# Substitutions in a minibinder against a group II intron maturase-specific domain-containing protein

The target was a group II intron maturase-specific domain-containing protein from Spirochaetaceae.

Target sequence: MVIPQKKKLKKLEDRIRLITRRNRGVRIGTVIRELNSVFRGWIGYFARGSMKKYLGQLKEWTRRRIRQYLWKQWKNGKNRKHRLRQLGVSNSSLKSWKLGSNSYWKMSRSMNYLISNEVLHNHFGLLDVADFYKRLHAKRMESDRVVLDWRYHSLFS

Starting binder sequence: DSEELRRLVRAVEDYLASRSKESGDDAIRALKEYMENNDVDDEDDVDQIFPLVMRSANIDDDEDDEDDAEEIRELLRRLERKERKKKKKKQ

Modelled complex:
Amino acid sequence: MVIPQKKKLKKLEDRIRLITRRNRGVRIGTVIRELNSVFRGWIGYFARGSMKKYLGQLKEWTRRRIRQYLWKQWKNGKNRKHRLRQLGVSNSSLKSWKLGSNSYWKMSRSMNYLISNEVLHNHFGLLDVADFYKRLHAKRMESDRVVLDWRYHSLFS
Amino acid sequence: DSEELRRLVRAVEDYLASRSKESGDDAIRALKEYMENNDVDDEDDVDQIFPLVMRSANIDDDEDDEDDAEEIRELLRRLERKERKKKKKKQ
Repeated sequence: MVIPQKKKLKKLEDRIRLITRRNRGVRIGTVIRELNSVFRGWIGYFARGSMKKYLGQLKEWTRRRIRQYLWKQWKNGKNRKHRLRQLGVSNSSLKSWKLGSNSYWKMSRSMNYLISNEVLHNHFGLLDVADFYKRLHAKRMESDRVVLDWRYHSLFS
Repeated sequence: DSEELRRLVRAVEDYLASRSKESGDDAIRALKEYMENNDVDDEDDVDQIFPLVMRSANIDDDEDDEDDAEEIRELLRRLERKERKKKKKKQ
């Protein structure tokens, strides 16, 4: 009996939510390592399926959760400015944004610009799950082609 | 704000009514916009709705969509109730 794909994906999403809970209080490096382990374990299992669009959206959801984890961990506008400077954001760019939590209601987009996708994946080491899937999917299609070619030659020799 | 919430609710309800690819893309876009403009908690209903719509719109595994629809509508109702309470407290 095959478990429905949606139910398996719900388990993956639930695990991501638990790992990235903002109230955990653990270092971001631990959160990223746990996420990457989950991604490698689950995506390798599903690499032969048609999951490109789903994983593209899952990575955006995961990025948002990590951005909010960092924002909470940094606590206030002074520390957020300090951390963003360490990540290479210019002082002039920082003046354009209100970094305090109370002023963020309409300025929450600042997290997407200030903590870029490049920062998440290259500085913090978050695995790009959609890219990882794409590479594994292509590799498995190539491997299947080689096996079929070998078997075809055996049958006719 | 309440206008942004109304756009989100309408987009998700339009998706649940039509189940088209275009309405699904619209619902996902509305969810992303809401989450980018609001400090959405780990347990906020929007954070629970996004994966449900993401699965529903992108995965066709012959499961009954009515269970997903009921869950999504309940989460939308909860979100609307919570936003009304936040609006009253700000006054």

All structures and effects on binding were computed, not measured.

## Variant 1: N37H and D47L

In the starting binder, Asn37 on helix 2 hydrogen-bonded to target Arg109. Binder Asp47 on helix 3 formed salt bridges with target Arg17 and Arg65 and a hydrogen bond with target Trp61. The pair was predicted to be strongly deleterious. No reliable complex emerged, possibly because leucine cannot pair with arginines, although N37H may have contributed.

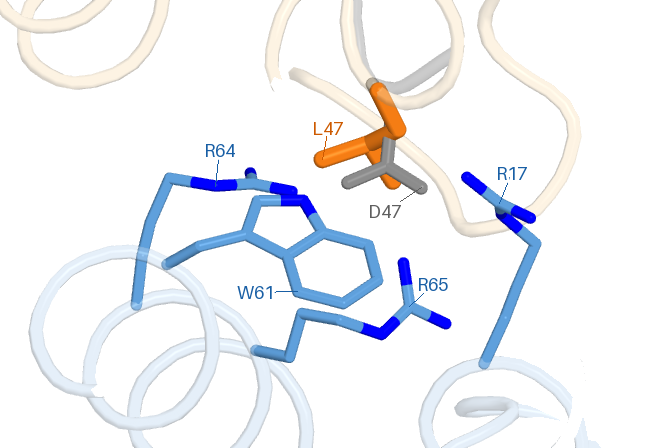
D47L on the parent's pose, with the old side chain gray, the new one orange and target Arg17, Trp61 and Arg65 blue. Here and below, any dashes link polar atoms that lie close in one sampled model; a bond that most other predictions lack is treated as absent in the text.

## Variant 2: D41N and F50S

On binder helix 3, Asp41 formed a salt bridge with target Arg22, and Phe50 rested against target Trp61. Predicted binding was much weaker, and the binder's placement was uncertain. Losing the charge, the aromatic packing or both could account for this.

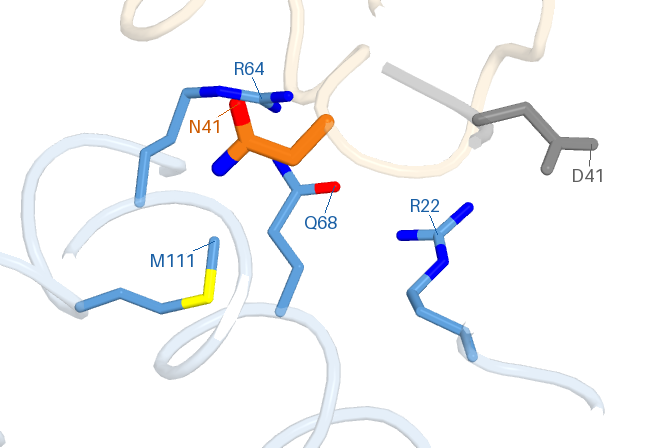
D41N on the parent's pose, near target Arg22, Arg64 and Gln68.

## Variant 3: N37Q and M54P

Binder Asn37 hydrogen-bonded to target Arg109, while Met54 on helix 3 lay against target Tyr54, Gln57 and Leu58. The substitutions were predicted to destabilize the complex greatly. New contacts could not be assigned, but proline lacks a backbone amide hydrogen and may have distorted the helix.

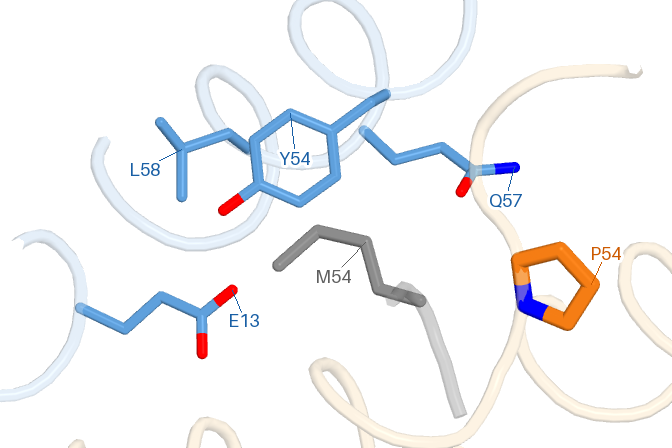
M54P on the parent's pose, beside target Tyr54, Gln57 and Leu58.

## Variant 4: F50E and E83N

Binder Phe50 contacted target Trp61, whereas Glu83 on helix 4 had no persistent partner on the target. Predicted affinity was far lower, with no dependable bound structure. F50E seemed the likelier cause, since a carboxylate is a poor replacement for a ring lying against tryptophan.

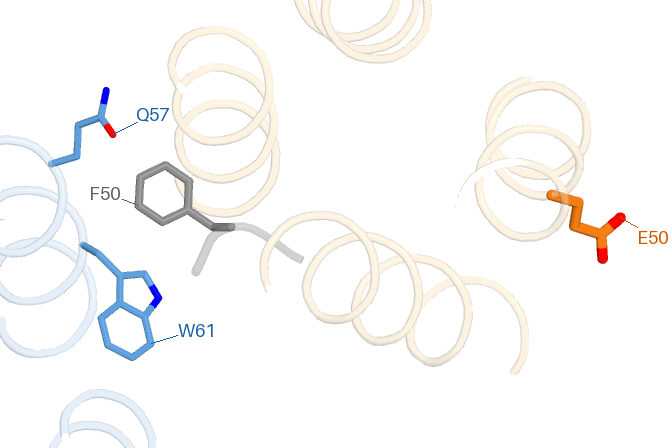
F50E on the parent's pose, with target Gln57 and Trp61.

## Variant 5: V40I and F50H

Binder Val40 on helix 3 grazed target Arg22, Arg64 and Gln68, and binder Phe50 leaned on target Trp61. This variant was predicted to be severely damaging, and its binding mode was unresolved. Histidine retains a ring but may be too small and polar here; an effect of V40I could not be excluded.

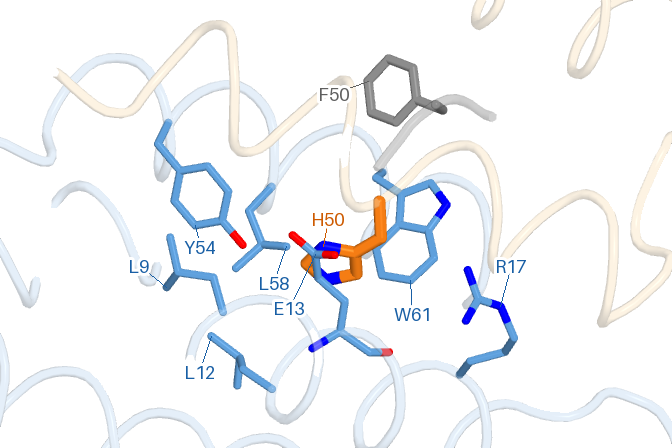
F50H on the parent's pose, among target Tyr54, Leu58 and Trp61.

## Variant 6: K21G and D47E

Binder Lys21 on helix 2 sat near the similarly charged target Lys53, and binder Asp47 bridged target Arg17 and Arg65. Predicted binding was far weaker, with no trustworthy geometry. Glutamate may be too long for the contacts aspartate made, or glycine may have loosened helix 2 enough to outweigh any relief of repulsion.

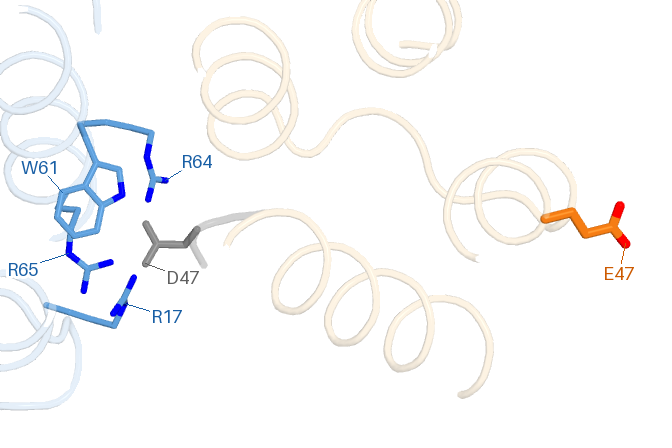
D47E on the parent's pose, near target Arg17, Trp61 and Arg65.

## Variant 7: N37D and D42N

Binder Asn37 hydrogen-bonded to target Arg109. Binder Asp42 on helix 3 hydrogen-bonded to the backbone of target Arg22 and paired with target Arg65. The combination was predicted to be deleterious, so the starting design remained the parent. The complex was too uncertain to interpret, though losing the salt bridge was a plausible cost.

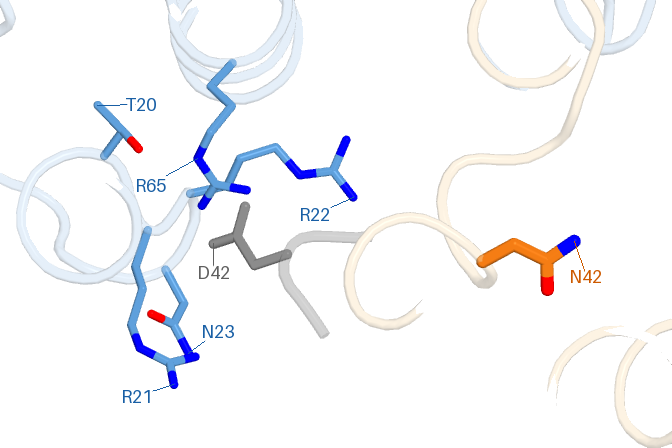
D42N on the parent's pose, beside target Arg21, Arg22 and Arg65.

## Variant 8: V40P and N58L

Binder Val40 lightly touched target Arg22, Arg64 and Gln68. At the other end of helix 3, Asn58 lay against target Lys53 and Tyr54 and hydrogen-bonded to target Gln57. The pair was predicted to be beneficial, and this variant became the parent.

Binder Leu58 packed against the same target residues without the hydrogen bond, while Pro40 made no lasting contact. Binder Lys32 gained a hydrogen bond to target Gln57, and binder Glu43 a salt bridge to target Arg22; binder Asp42 lost its hydrogen bond and salt bridge. Leucine probably suited the tyrosine ring and neighboring aliphatic carbons, and proline often fits at the start of a helix. Neither substitution was tested alone.

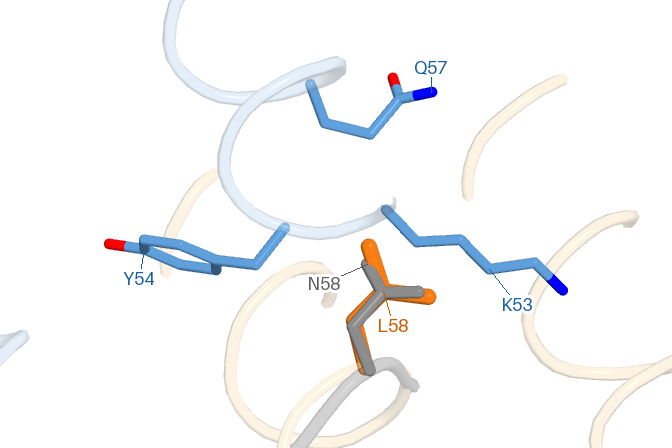
N58L with target Lys53, Tyr54 and Gln57.

## Variant 9: F50W and I59Y

Binder Phe50 met target Trp61, and Ile59, in the loop after helix 3, nestled among target Gln5, Lys6, Leu9, Met51 and Tyr54. Predicted affinity was much lower than the new parent's. No reliable arrangement emerged, perhaps because one or both larger rings crowded the interface.

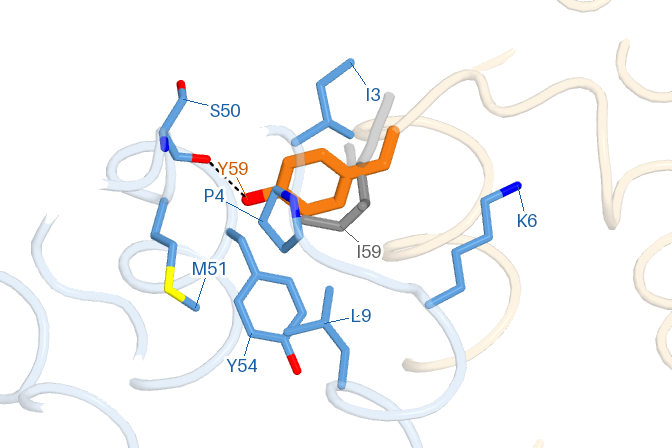
I59Y among target Lys6, Leu9, Met51 and Tyr54.

## Variant 10: D39F and I59H

Binder loop residue Asp39 touched target Tyr104 and hydrogen-bonded to its backbone, while binder Ile59 occupied the patch around target Leu9, Met51 and Tyr54. The variant was predicted to be highly damaging, and its contacts were undetermined. Phenylalanine cannot make a conventional side-chain hydrogen bond, and histidine may have suited the largely nonpolar patch poorly.

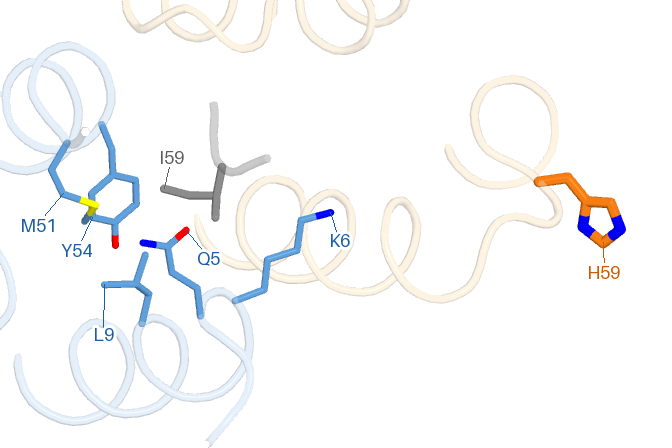
I59H on the parent's pose, near target Leu9, Met51 and Tyr54.

## Variant 11: N38G and D60E

Both binder loop residues made only glancing contacts, Asn38 with target Trp105 and Asp60 with target Gln5. The substitutions were predicted to stabilize the complex, and both were carried into the new parent.

Binder Gly38 still only brushed target Trp105, and binder Glu60 had no regular partner. However, binder Tyr34 and Met35 gained backbone hydrogen bonds to target Trp105, and Met35 also packed against it. Glycine's flexibility may have let the end of helix 2 settle against the tryptophan, although its effect was not separated from that of D60E.

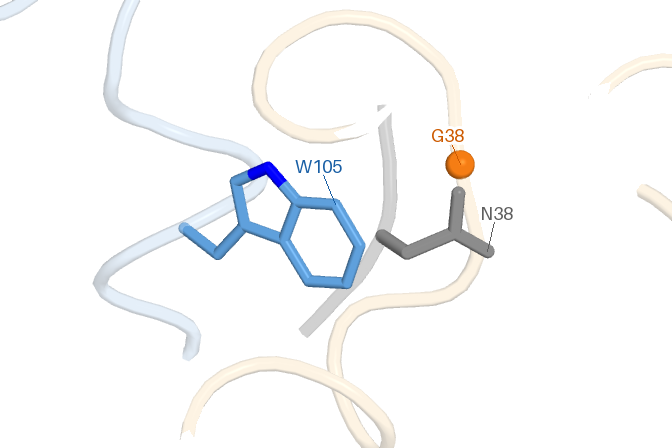
N38G beside target Trp105.

## Variant 12: D61P and D68Q

Binder loop residue Asp61 lay against target Lys6 and hydrogen-bonded to its backbone; Asp68 on binder helix 4 just reached the same lysine. Predicted binding was much weaker, with no well-defined complex. Proline may have removed the hydrogen bond and constrained the loop unfavorably.

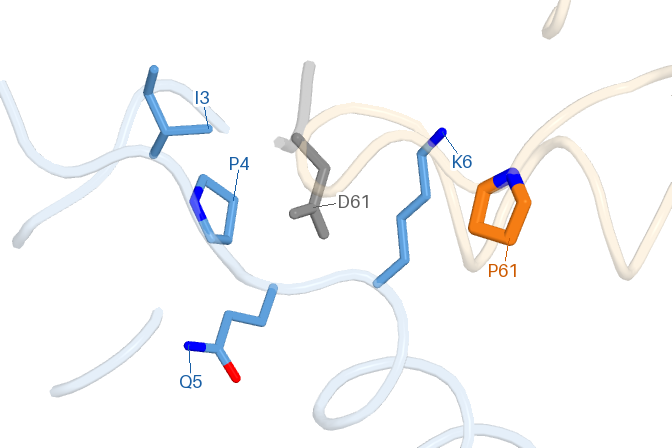
D61P on the parent's pose, near target Pro4, Gln5 and Lys6.

## Variant 13: E36A and V46L

Binder Glu36 on helix 2 formed a salt bridge with target Arg109, and Val46 on helix 3 rested on target Trp105. The pair was predicted to be strongly deleterious. The binder could not be placed reliably, but the lost charge or extra bulk beside the tryptophan could have been responsible.

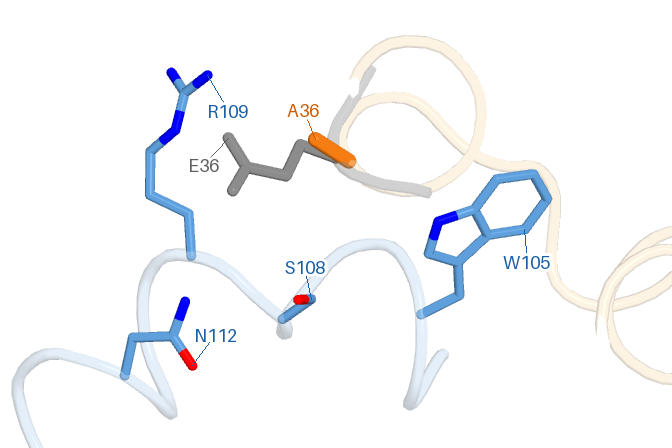
E36A on the parent's pose, with target Trp105 and Arg109.

## Variant 14: D41E and M54A

In this parent, Asp41 had no sustained target contact, while Met54 still lay against target Tyr54, Gln57 and Leu58. Predicted affinity was far lower, and the bound geometry was unclear. Reduced packing, a change near the start of helix 3 or their combination might have mattered; the contacts did not settle which.

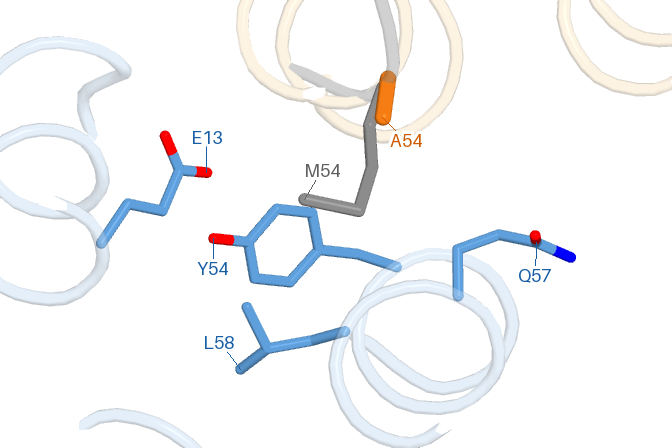
M54A on the parent's pose, beside target Tyr54, Gln57 and Leu58.

## Variant 15: M54A and D68Q

Binder Met54 contacted target Tyr54, Gln57 and Leu58, and binder Asp68 skimmed target Lys6. This pairing was predicted to be neutral, and the parent was retained.

Binder Ala54 only grazed target Tyr54 and Gln57, while binder Phe50 gained packing against Gln57, perhaps compensating. Binder Tyr34 lost its backbone hydrogen bond to target Trp105, and binder Asp44 its salt bridge to target Arg22. Methionine thus appeared dispensable here. That pointed to D41E, alone or with M54A, in variant 14, and toward D61P in variant 12.

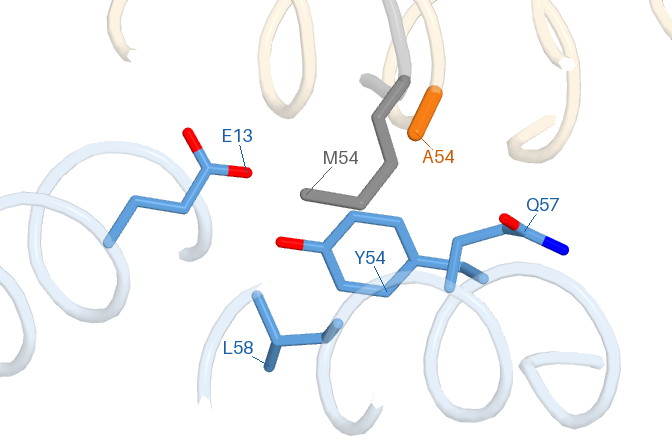
M54A with target Glu13, Tyr54, Gln57 and Leu58.

## Variant 16: E43M and R55W

On binder helix 3, Glu43 paired with target Arg22, hydrogen-bonded to target Gln68 and touched target Trp105. Binder Arg55 ran along target Lys6, Leu9 and Lys10 and formed a salt bridge with target Glu13. The variant was predicted to destabilize the complex severely and was not kept. It gave no dependable structure, plausibly because both hydrophobic replacements removed complementary charges.

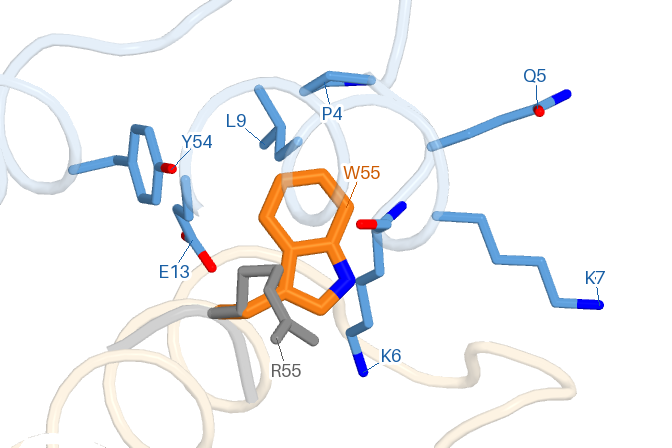
R55W on the parent's pose, near target Lys6, Leu9 and Glu13.

## The final design and what the predictions favored

The best design was variant 11, carrying N38G, V40P, N58L and D60E. Its predicted binding was much stronger than that of the starting binder.

Final binder sequence: DSEELRRLVRAVEDYLASRSKESGDDAIRALKEYMENGDPDDEDDVDQIFPLVMRSALIEDDEDDEDDAEEIRELLRRLERKERKKKKKKQ

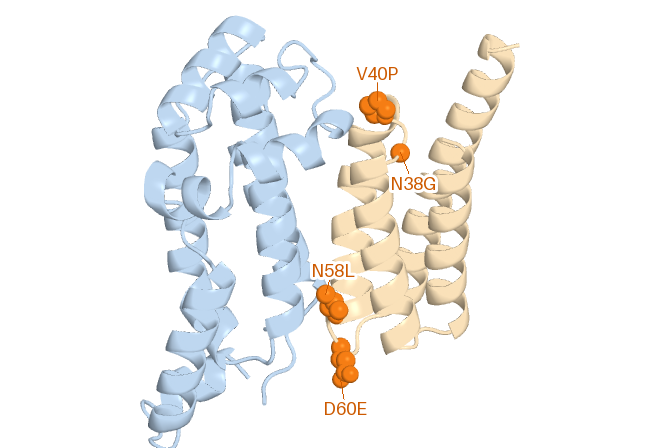
The final complex, with the target pale blue, the binder pale orange and side chains that differ from the start as orange spheres.

The predictions favored acidic side chains facing this basic target. Binder Asp47 paired with target Arg17 and Arg65, binder Glu43 with target Arg22, and binder Glu36 with target Arg109. Binder Arg55 supplied the opposite charge for target Glu13, and binder Asp61 held the backbone of target Lys6.

They also favored nonpolar groups of fitting size on the target's aromatic residues: binder Phe50 on target Trp61, binder Leu58 and Ile59 around target Tyr54, and binder Tyr34, Met35, Pro40 and Val46 around target Trp105, with glycine nearby at binder position 38.

Variants that replaced binder Asp47, Phe50 or Ile59 were disfavored, even with similar side chains, as were those that replaced the charged residues above or placed proline at binder position 54 or 61. Because substitutions always came in pairs, these preferences at individual positions remained inferences.